Scientist: The target is the BRCT domain of zebrafish telomeric repeat-binding factor 2-interacting protein 1: FLDPGGQSMRFYVRPGPTKMQLHPLITSGGGNLCRNQEPGAILLIDPTDATNVTQNTGQKYISTKYILDCVEQNQQLDPNDYAI

The starting minibinder is: SQPGYSWIENIMIYIIEIMETSLKGAEAILNAAELLIRVAKKKKADPKLIARVEKQVEEYKARVAAQ

This is the structural model for those sequences.
């Protein structure tokens, strides 16, 4: 999980079971899982929680399915295809 | 990525390192490793690397059970 500049992509996931599931996949994929929401961090949202999300300017909101699909397809997919 | 390895093969190398160095979050780490093995077999990744991850999983399970 590298950005166009070759740096680790930064993600945020709310604490809970989804974060625990994704943590080793993100880390082993070369990404960073931020402890707090940060500017420039991709906010991964579980599709089941997406109905209550209000998007903020400058924050990407991406389905957690992005991580799982990258693994399943053996490639880094475009996160914009998973935008909520 | 490393020369000669696919995207998932590089990830499998890193998850071996995680299993060697951490017992925290073992259930999630094992679930991730099992997913990677399944996908790696489906995508016909390097069978030696798959076997190495499988061995590490069994050793990791034993370490977790012994703690």
């Amino acid at each position: 999980f590298l950005d166009p500049g070759g740096q680790s992509m930064r993600f945020y996931v709310r604490p809970g079971p989804t974060k625990m599931q994704l943590h080793p996949l993100i880390t082993s994929g070369g990404g960073n899982l931020c402890r707090n929401q940060e500017p420039g961090a991709i906010l991964l949202i579980d599709p089941t929680d997406a109905t209550n999300v209000t998007q903020n300017t400058g924050q990407k909101y991406i389905s957690t399915k992005y991580i799982l699909d990258c693994v399943e397809q053996n490639q880094q997919l475009d996160p914009n295809d998973y935008a909520i | 990525s490393q020369p000669g390895y696919s995207w998932i093969e590089n990830i499998m190398i890193y998850i071996i390192e995680i299993m060697e160095t951490s017992l925290k979050g073992a259930e999630a780490i094992l679930n991730a490793a099992e997913l990677l093995i399944r996908v790696a077999k489906k995508k016909k990744a390097d069978p030696k690397l798959i076997a190495r991850v499988e061995k590490q999983v069994e050793e990791y399970k034993a370490r977790v059970a012994a703690q």

All structures and outcomes here are computed predictions, not measurements.

The first trial is I29T, in the binder's second helix, where Ile29 only grazes the target's Pro24. What happens?

Colleague: It gives a predicted loss, so the starting design remains our reference, the best so far. The variant has no reliable placement on the target. So faint a contact hardly explains that, though threonine may support the helix less well.

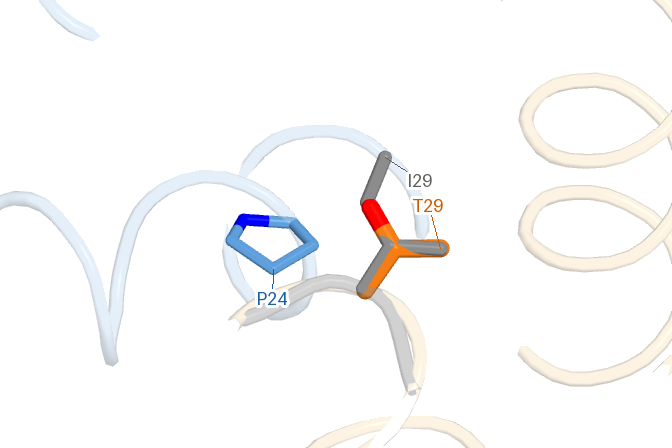
I29T near target Pro24, overlaid on the reference pose, with the old side chain gray, the new one orange and target residues blue. These views use one predicted model apiece and draw its polar contacts as dashes; the text goes by what most predictions agree on, which may be fewer bonds.

Scientist: What about I15Q with R38M? Ile15, in the binder's first helix, brushes the target's Ser28, while Arg38, in the second, forms a salt bridge with its Glu72.

Colleague: The predicted loss is large, and the binding pose becomes uncertain. Methionine cannot form a salt bridge, and glutamine makes a hydrophobic position polar. Either could be responsible.

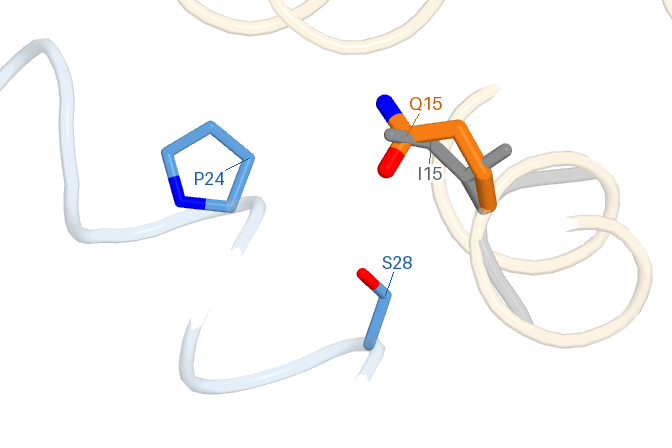
I15Q overlaid on the reference pose, beside target Pro24 and Ser28.

Scientist: Next come S6Y and K42R. Ser6, in a binder loop, just reaches the target's Asn74, and Lys42, in the second helix, pairs with the charge of target Glu72.

Colleague: That pair brings a predicted loss, with no dependable pose. Arginine keeps the positive charge, so its different shape or the bulk of tyrosine may be the trouble, but their effects cannot be separated.

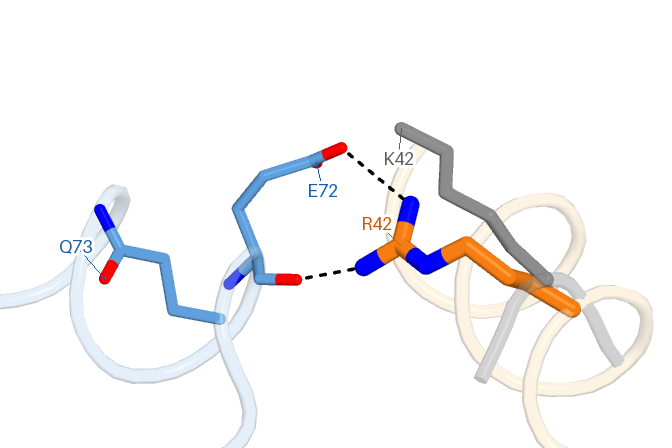
K42R with target Glu72 and Gln73.

Scientist: How does W7Q fare? Trp7, early in the binder's first helix, lies against the target's Phe1, Cys70, Val71, Asn74, Gln75 and Gln76.

Colleague: It suffers a large predicted loss, and the binder no longer settles convincingly on the target. This patch probably needs a hydrophobic side chain to cover it, which flexible, polar glutamine cannot supply.

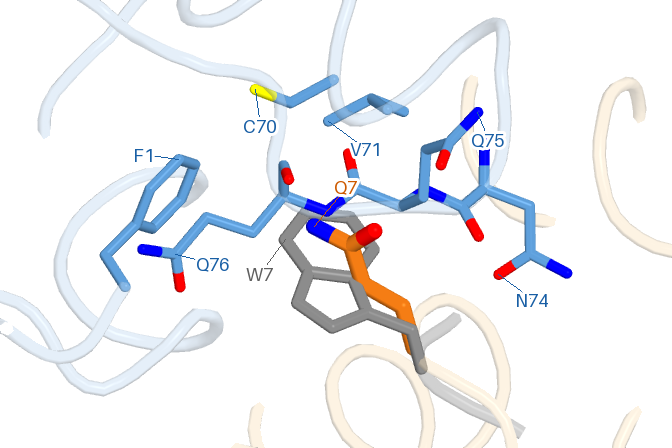
W7Q overlaid on the reference pose, among target Phe1, Cys70, Val71, Asn74, Gln75 and Gln76.

Scientist: And I8T, next door? The binder's Ile8 rests on target Asn74 and makes a backbone hydrogen bond to it.

Colleague: A predicted loss, with a pose too uncertain to read. Threonine is branched like isoleucine but smaller and polar, so reduced nonpolar packing is a plausible cause.

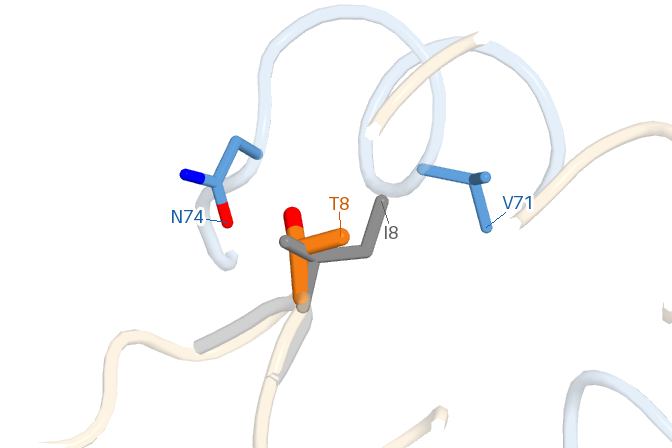
I8T overlaid on the reference pose, near target Val71 and Asn74.

Scientist: Suppose W7L comes with I11Q. The binder's Trp7 covers the patch around target Phe1, and Ile11, a helical turn along, meets the target's Ser28 and Gly29.

Colleague: Together they produce a predicted loss, and no trustworthy pose emerges. The setback is milder than with W7Q alone, which suggests that leucine preserves some of the hydrophobic cover, although the second mutation clouds the comparison.

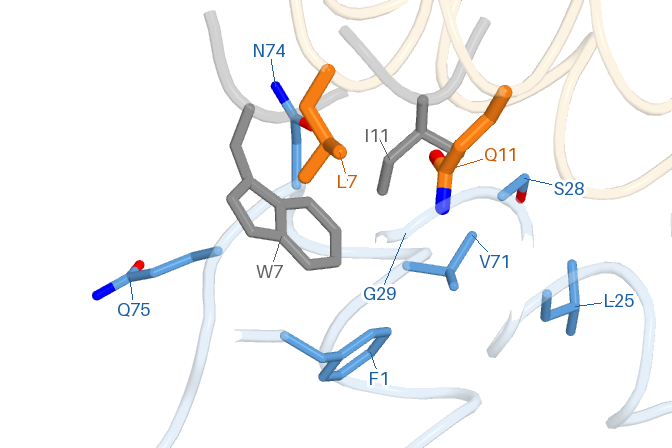
W7L and I11Q with target Phe1, Leu25, Ser28, Gly29, Val71, Asn74 and Gln75.

Scientist: What does W7F do? It replaces the same binder tryptophan, which spans target Phe1, Cys70, Val71 and the loop from Asn74 to Gln76.

Colleague: It delivers a large predicted gain and becomes the reference. Phe7 keeps those partners except Val71 and adds a backbone hydrogen bond to target Asn74. Elsewhere in the binder, Ser6 now hydrogen bonds to that asparagine, Ile8 reaches target Val71, and Ile18 eases away from target Ser28. The smaller aromatic ring may let this end of the helix seat more snugly.

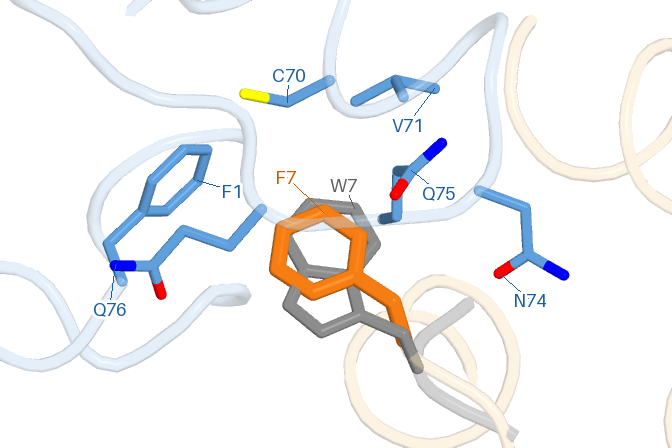
W7F among target Phe1, Cys70, Val71, Asn74, Gln75 and Gln76.

Scientist: With Phe7 carried forward, take A32W and K43R in the binder's second helix. Ala32 sits against the target's Pro24 and Leu25, and Lys43 against its Gln73.

Colleague: The result is a large predicted loss, without a credible docking arrangement. Tryptophan probably cannot fit where alanine lies close to the target helix, though the gentler arginine mutation could contribute.

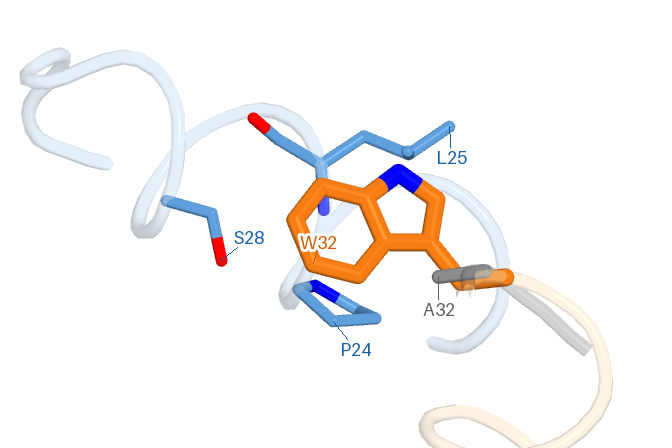
A32W overlaid on the reference pose, with target Pro24, Leu25 and Ser28.

Scientist: In the same helix, what about A28Y with L35V? The binder's Ala28 touches target Pro24, and its Leu35 touches target Val71.

Colleague: This comes out as a predicted loss. Tyr28 lies against the target's Met20 instead of Pro24, and Val35 scarcely reaches Val71. One side chain may be too long for its original niche and the other too short, but neither is tested alone.

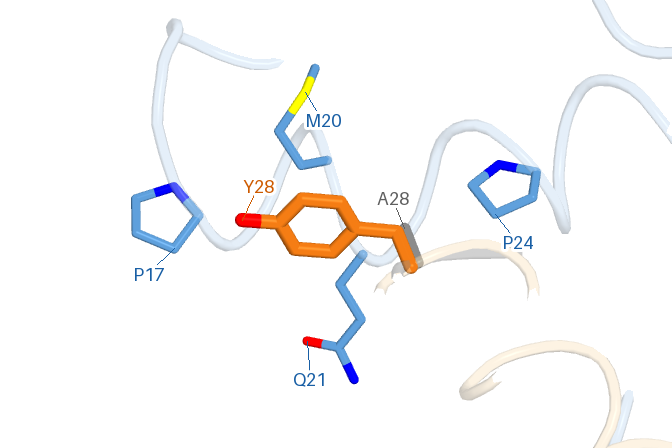
A28Y with target Pro17, Met20, Gln21 and Pro24.

Scientist: Now I8M and L35R, one in each binder helix. Ile8 and Leu35 both contact target Val71, and Ile8 also has its packing and backbone hydrogen bond with target Asn74.

Colleague: A large predicted loss follows, leaving the binder's position unresolved. I suspect the cost of placing arginine's charge against a hydrophobic valine, although methionine cannot be cleared.

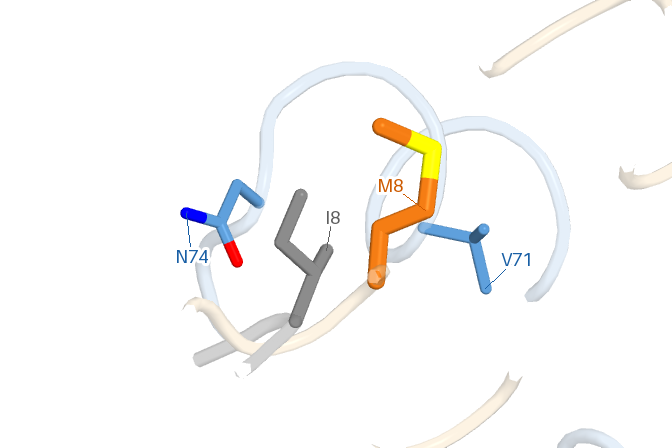
I8M beside target Val71 and Asn74.

Scientist: How about I18W? Ile18, farther along the binder's first helix, only skims the target's Thr27 and Ser28.

Colleague: The prediction is essentially unchanged, so the reference keeps isoleucine. Trp18 lies across the target's His23, Pro24 and Thr27, and binder Ile15 closes onto target Ser28. There seems to be room for a big ring here, but the added contact brings no clear benefit.

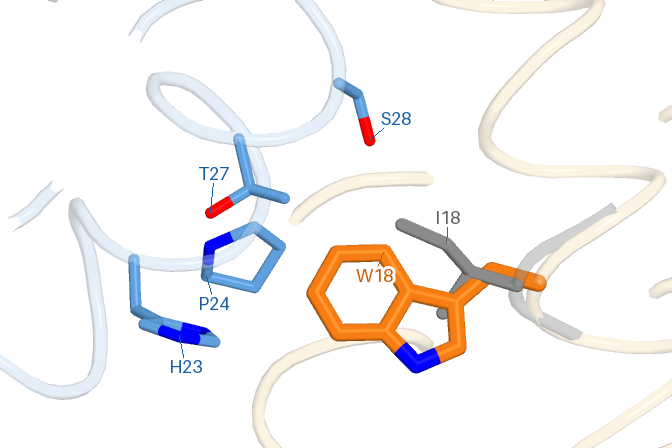
I18W with target His23, Pro24, Thr27 and Ser28.

Scientist: Then R38K and V39N, in the binder's second helix. Arg38 has the salt bridge to target Glu72, while Val39 leans on that glutamate and the neighboring Val71.

Colleague: They amount to a predicted loss. Lys38 finds no stable partner, Asn39 retains only target Val71, and binder Ile8 loses its contact with that valine. Keeping the charge does not preserve the bridge here, and polar asparagine may suit this surface poorly. The blame could lie with either.

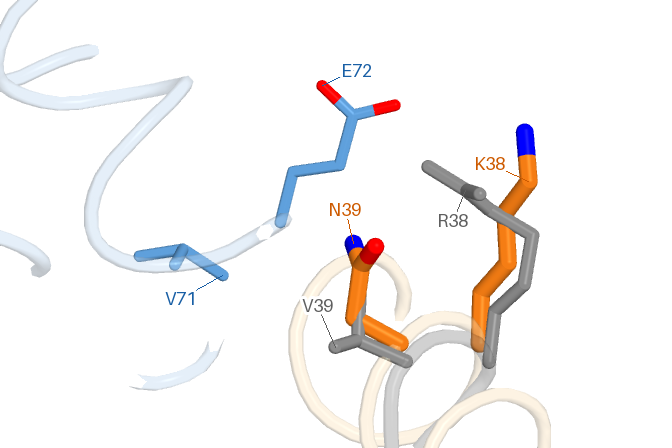
V39N and R38K beside target Val71 and Glu72.

Scientist: What happens with F7R and L35A? The binder's Phe7 covers target Phe1, Cys70 and the Asn74 loop, and its Leu35 meets target Val71.

Colleague: There is a large predicted loss, and no well-defined complex. Arginine puts a charge in place of the aromatic ring, while alanine removes most of leucine's reach, so hydrophobic packing probably suffers on both helices.

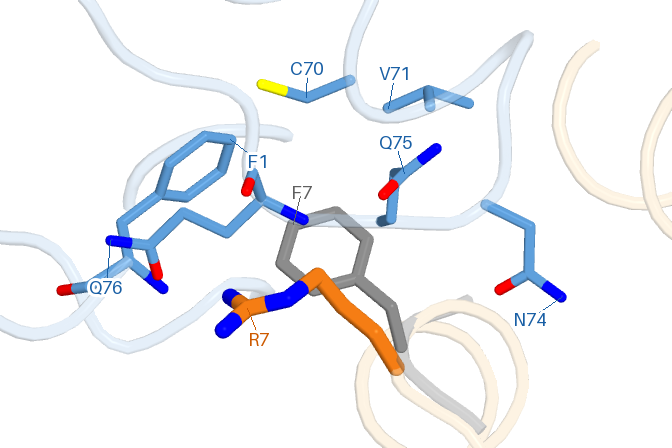
F7R overlaid on the reference pose, among target Phe1, Cys70, Val71, Asn74, Gln75 and Gln76.

Scientist: And A32I by itself, where the binder's alanine nestles against target Pro24 and Leu25?

Colleague: That single mutation causes a large predicted loss, and the binder cannot be placed with confidence. Isoleucine is hydrophobic too, so size and branching are the likely problems. A tight space would also fit the earlier trial containing A32W.

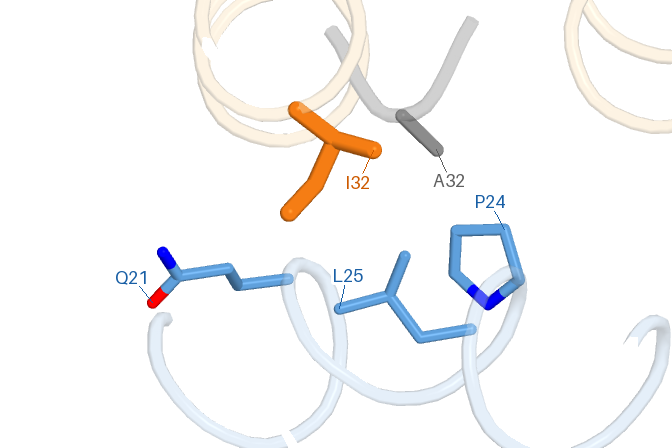
A32I with target Gln21, Pro24 and Leu25.

Scientist: What about Y14N? Tyr14, in the binder's first helix, rests against the target's Ser28.

Colleague: It earns a predicted gain and joins Phe7 in the reference. Asn14 still touches target Ser28 and now hydrogen bonds to its backbone. A short amide appears to suit this polar spot better than a bulky ring.

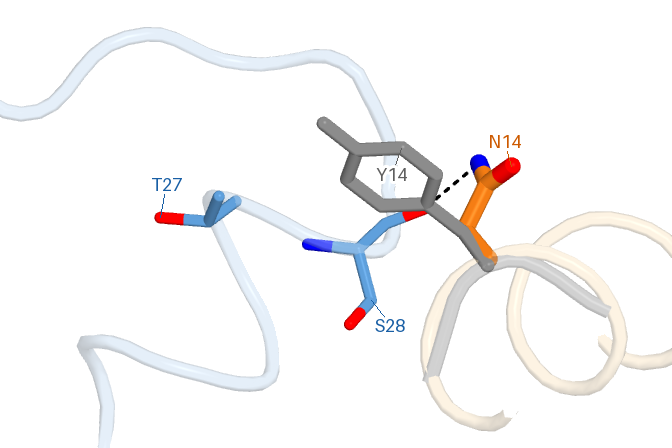
Y14N beside target Thr27 and Ser28.

Scientist: From there, consider I8L with I11M in the same helix. The binder's Ile8 contacts target Val71 and Asn74, with a backbone hydrogen bond to the latter, and its Ile11 meets target Ser28 and Gly29.

Colleague: The pair yields a predicted gain, and both enter the reference. Leu8 keeps its interactions with Asn74 but leaves Val71, while Met11 adds the target's Leu25 and Val71 to the old contacts. Binder Ile18 settles onto target Thr27 and Ser28, and binder Leu36 reaches Val71, though Arg38 loses its bridge to target Glu72. Methionine's flexible length may fill the hydrophobic space better, but the credit belongs to the pair.

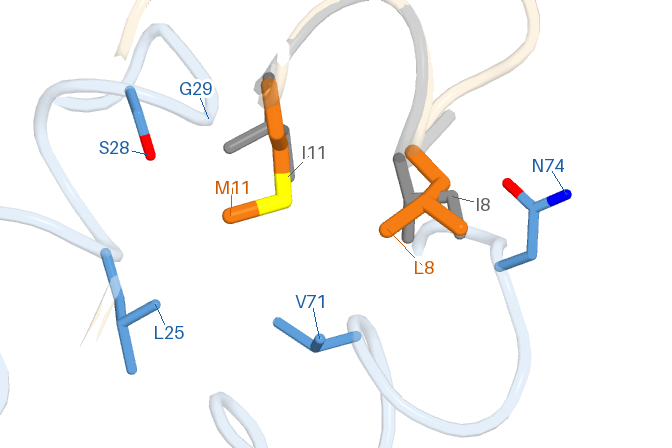
I11M and I8L with target Leu25, Ser28, Gly29, Val71 and Asn74.

Scientist: Which design ranks highest overall?

Colleague: The one carrying W7F, I8L, I11M and Y14N, which shows a large predicted gain over the start and a confidently modelled interface: SQPGYSFLENMMINIIEIMETSLKGAEAILNAAELLIRVAKKKKADPKLIARVEKQVEEYKARVAAQ

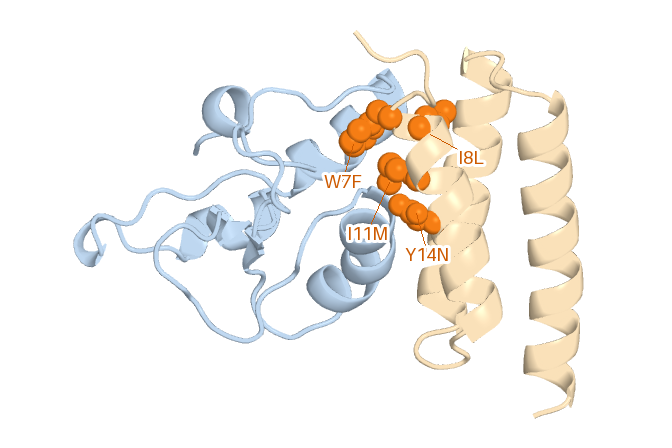
The whole final complex, with the target pale blue, the binder pale orange and side chains that differ from the start as orange spheres.

Scientist: So what does this target want from a binder?

Colleague: On the binder's first helix, the predictions favor a compact aromatic ring at position 7, covering target Phe1, Cys70 and the Asn74 loop, with hydrogen bonds from binder positions 6 to 8 to that asparagine. They favor hydrophobic side chains at 8 and 11, best as leucine and methionine together, and asparagine at 14 to bond with the backbone of target Ser28. Binder position 18 tolerates more bulk without reward.

On the second helix, they favor a small residue, alanine, at 32 against target Pro24 and Leu25. Keeping the binder's Ala28, Leu35 and Val39 also looks preferable, though that evidence comes from paired mutations. Salt bridges to target Glu72 appear dispensable, since the best design has none.

The things to avoid are bulk at binder position 32, glutamine at 7, threonine at 8 or 29, and probably charged or shortened side chains where the binder covers the target's Val71.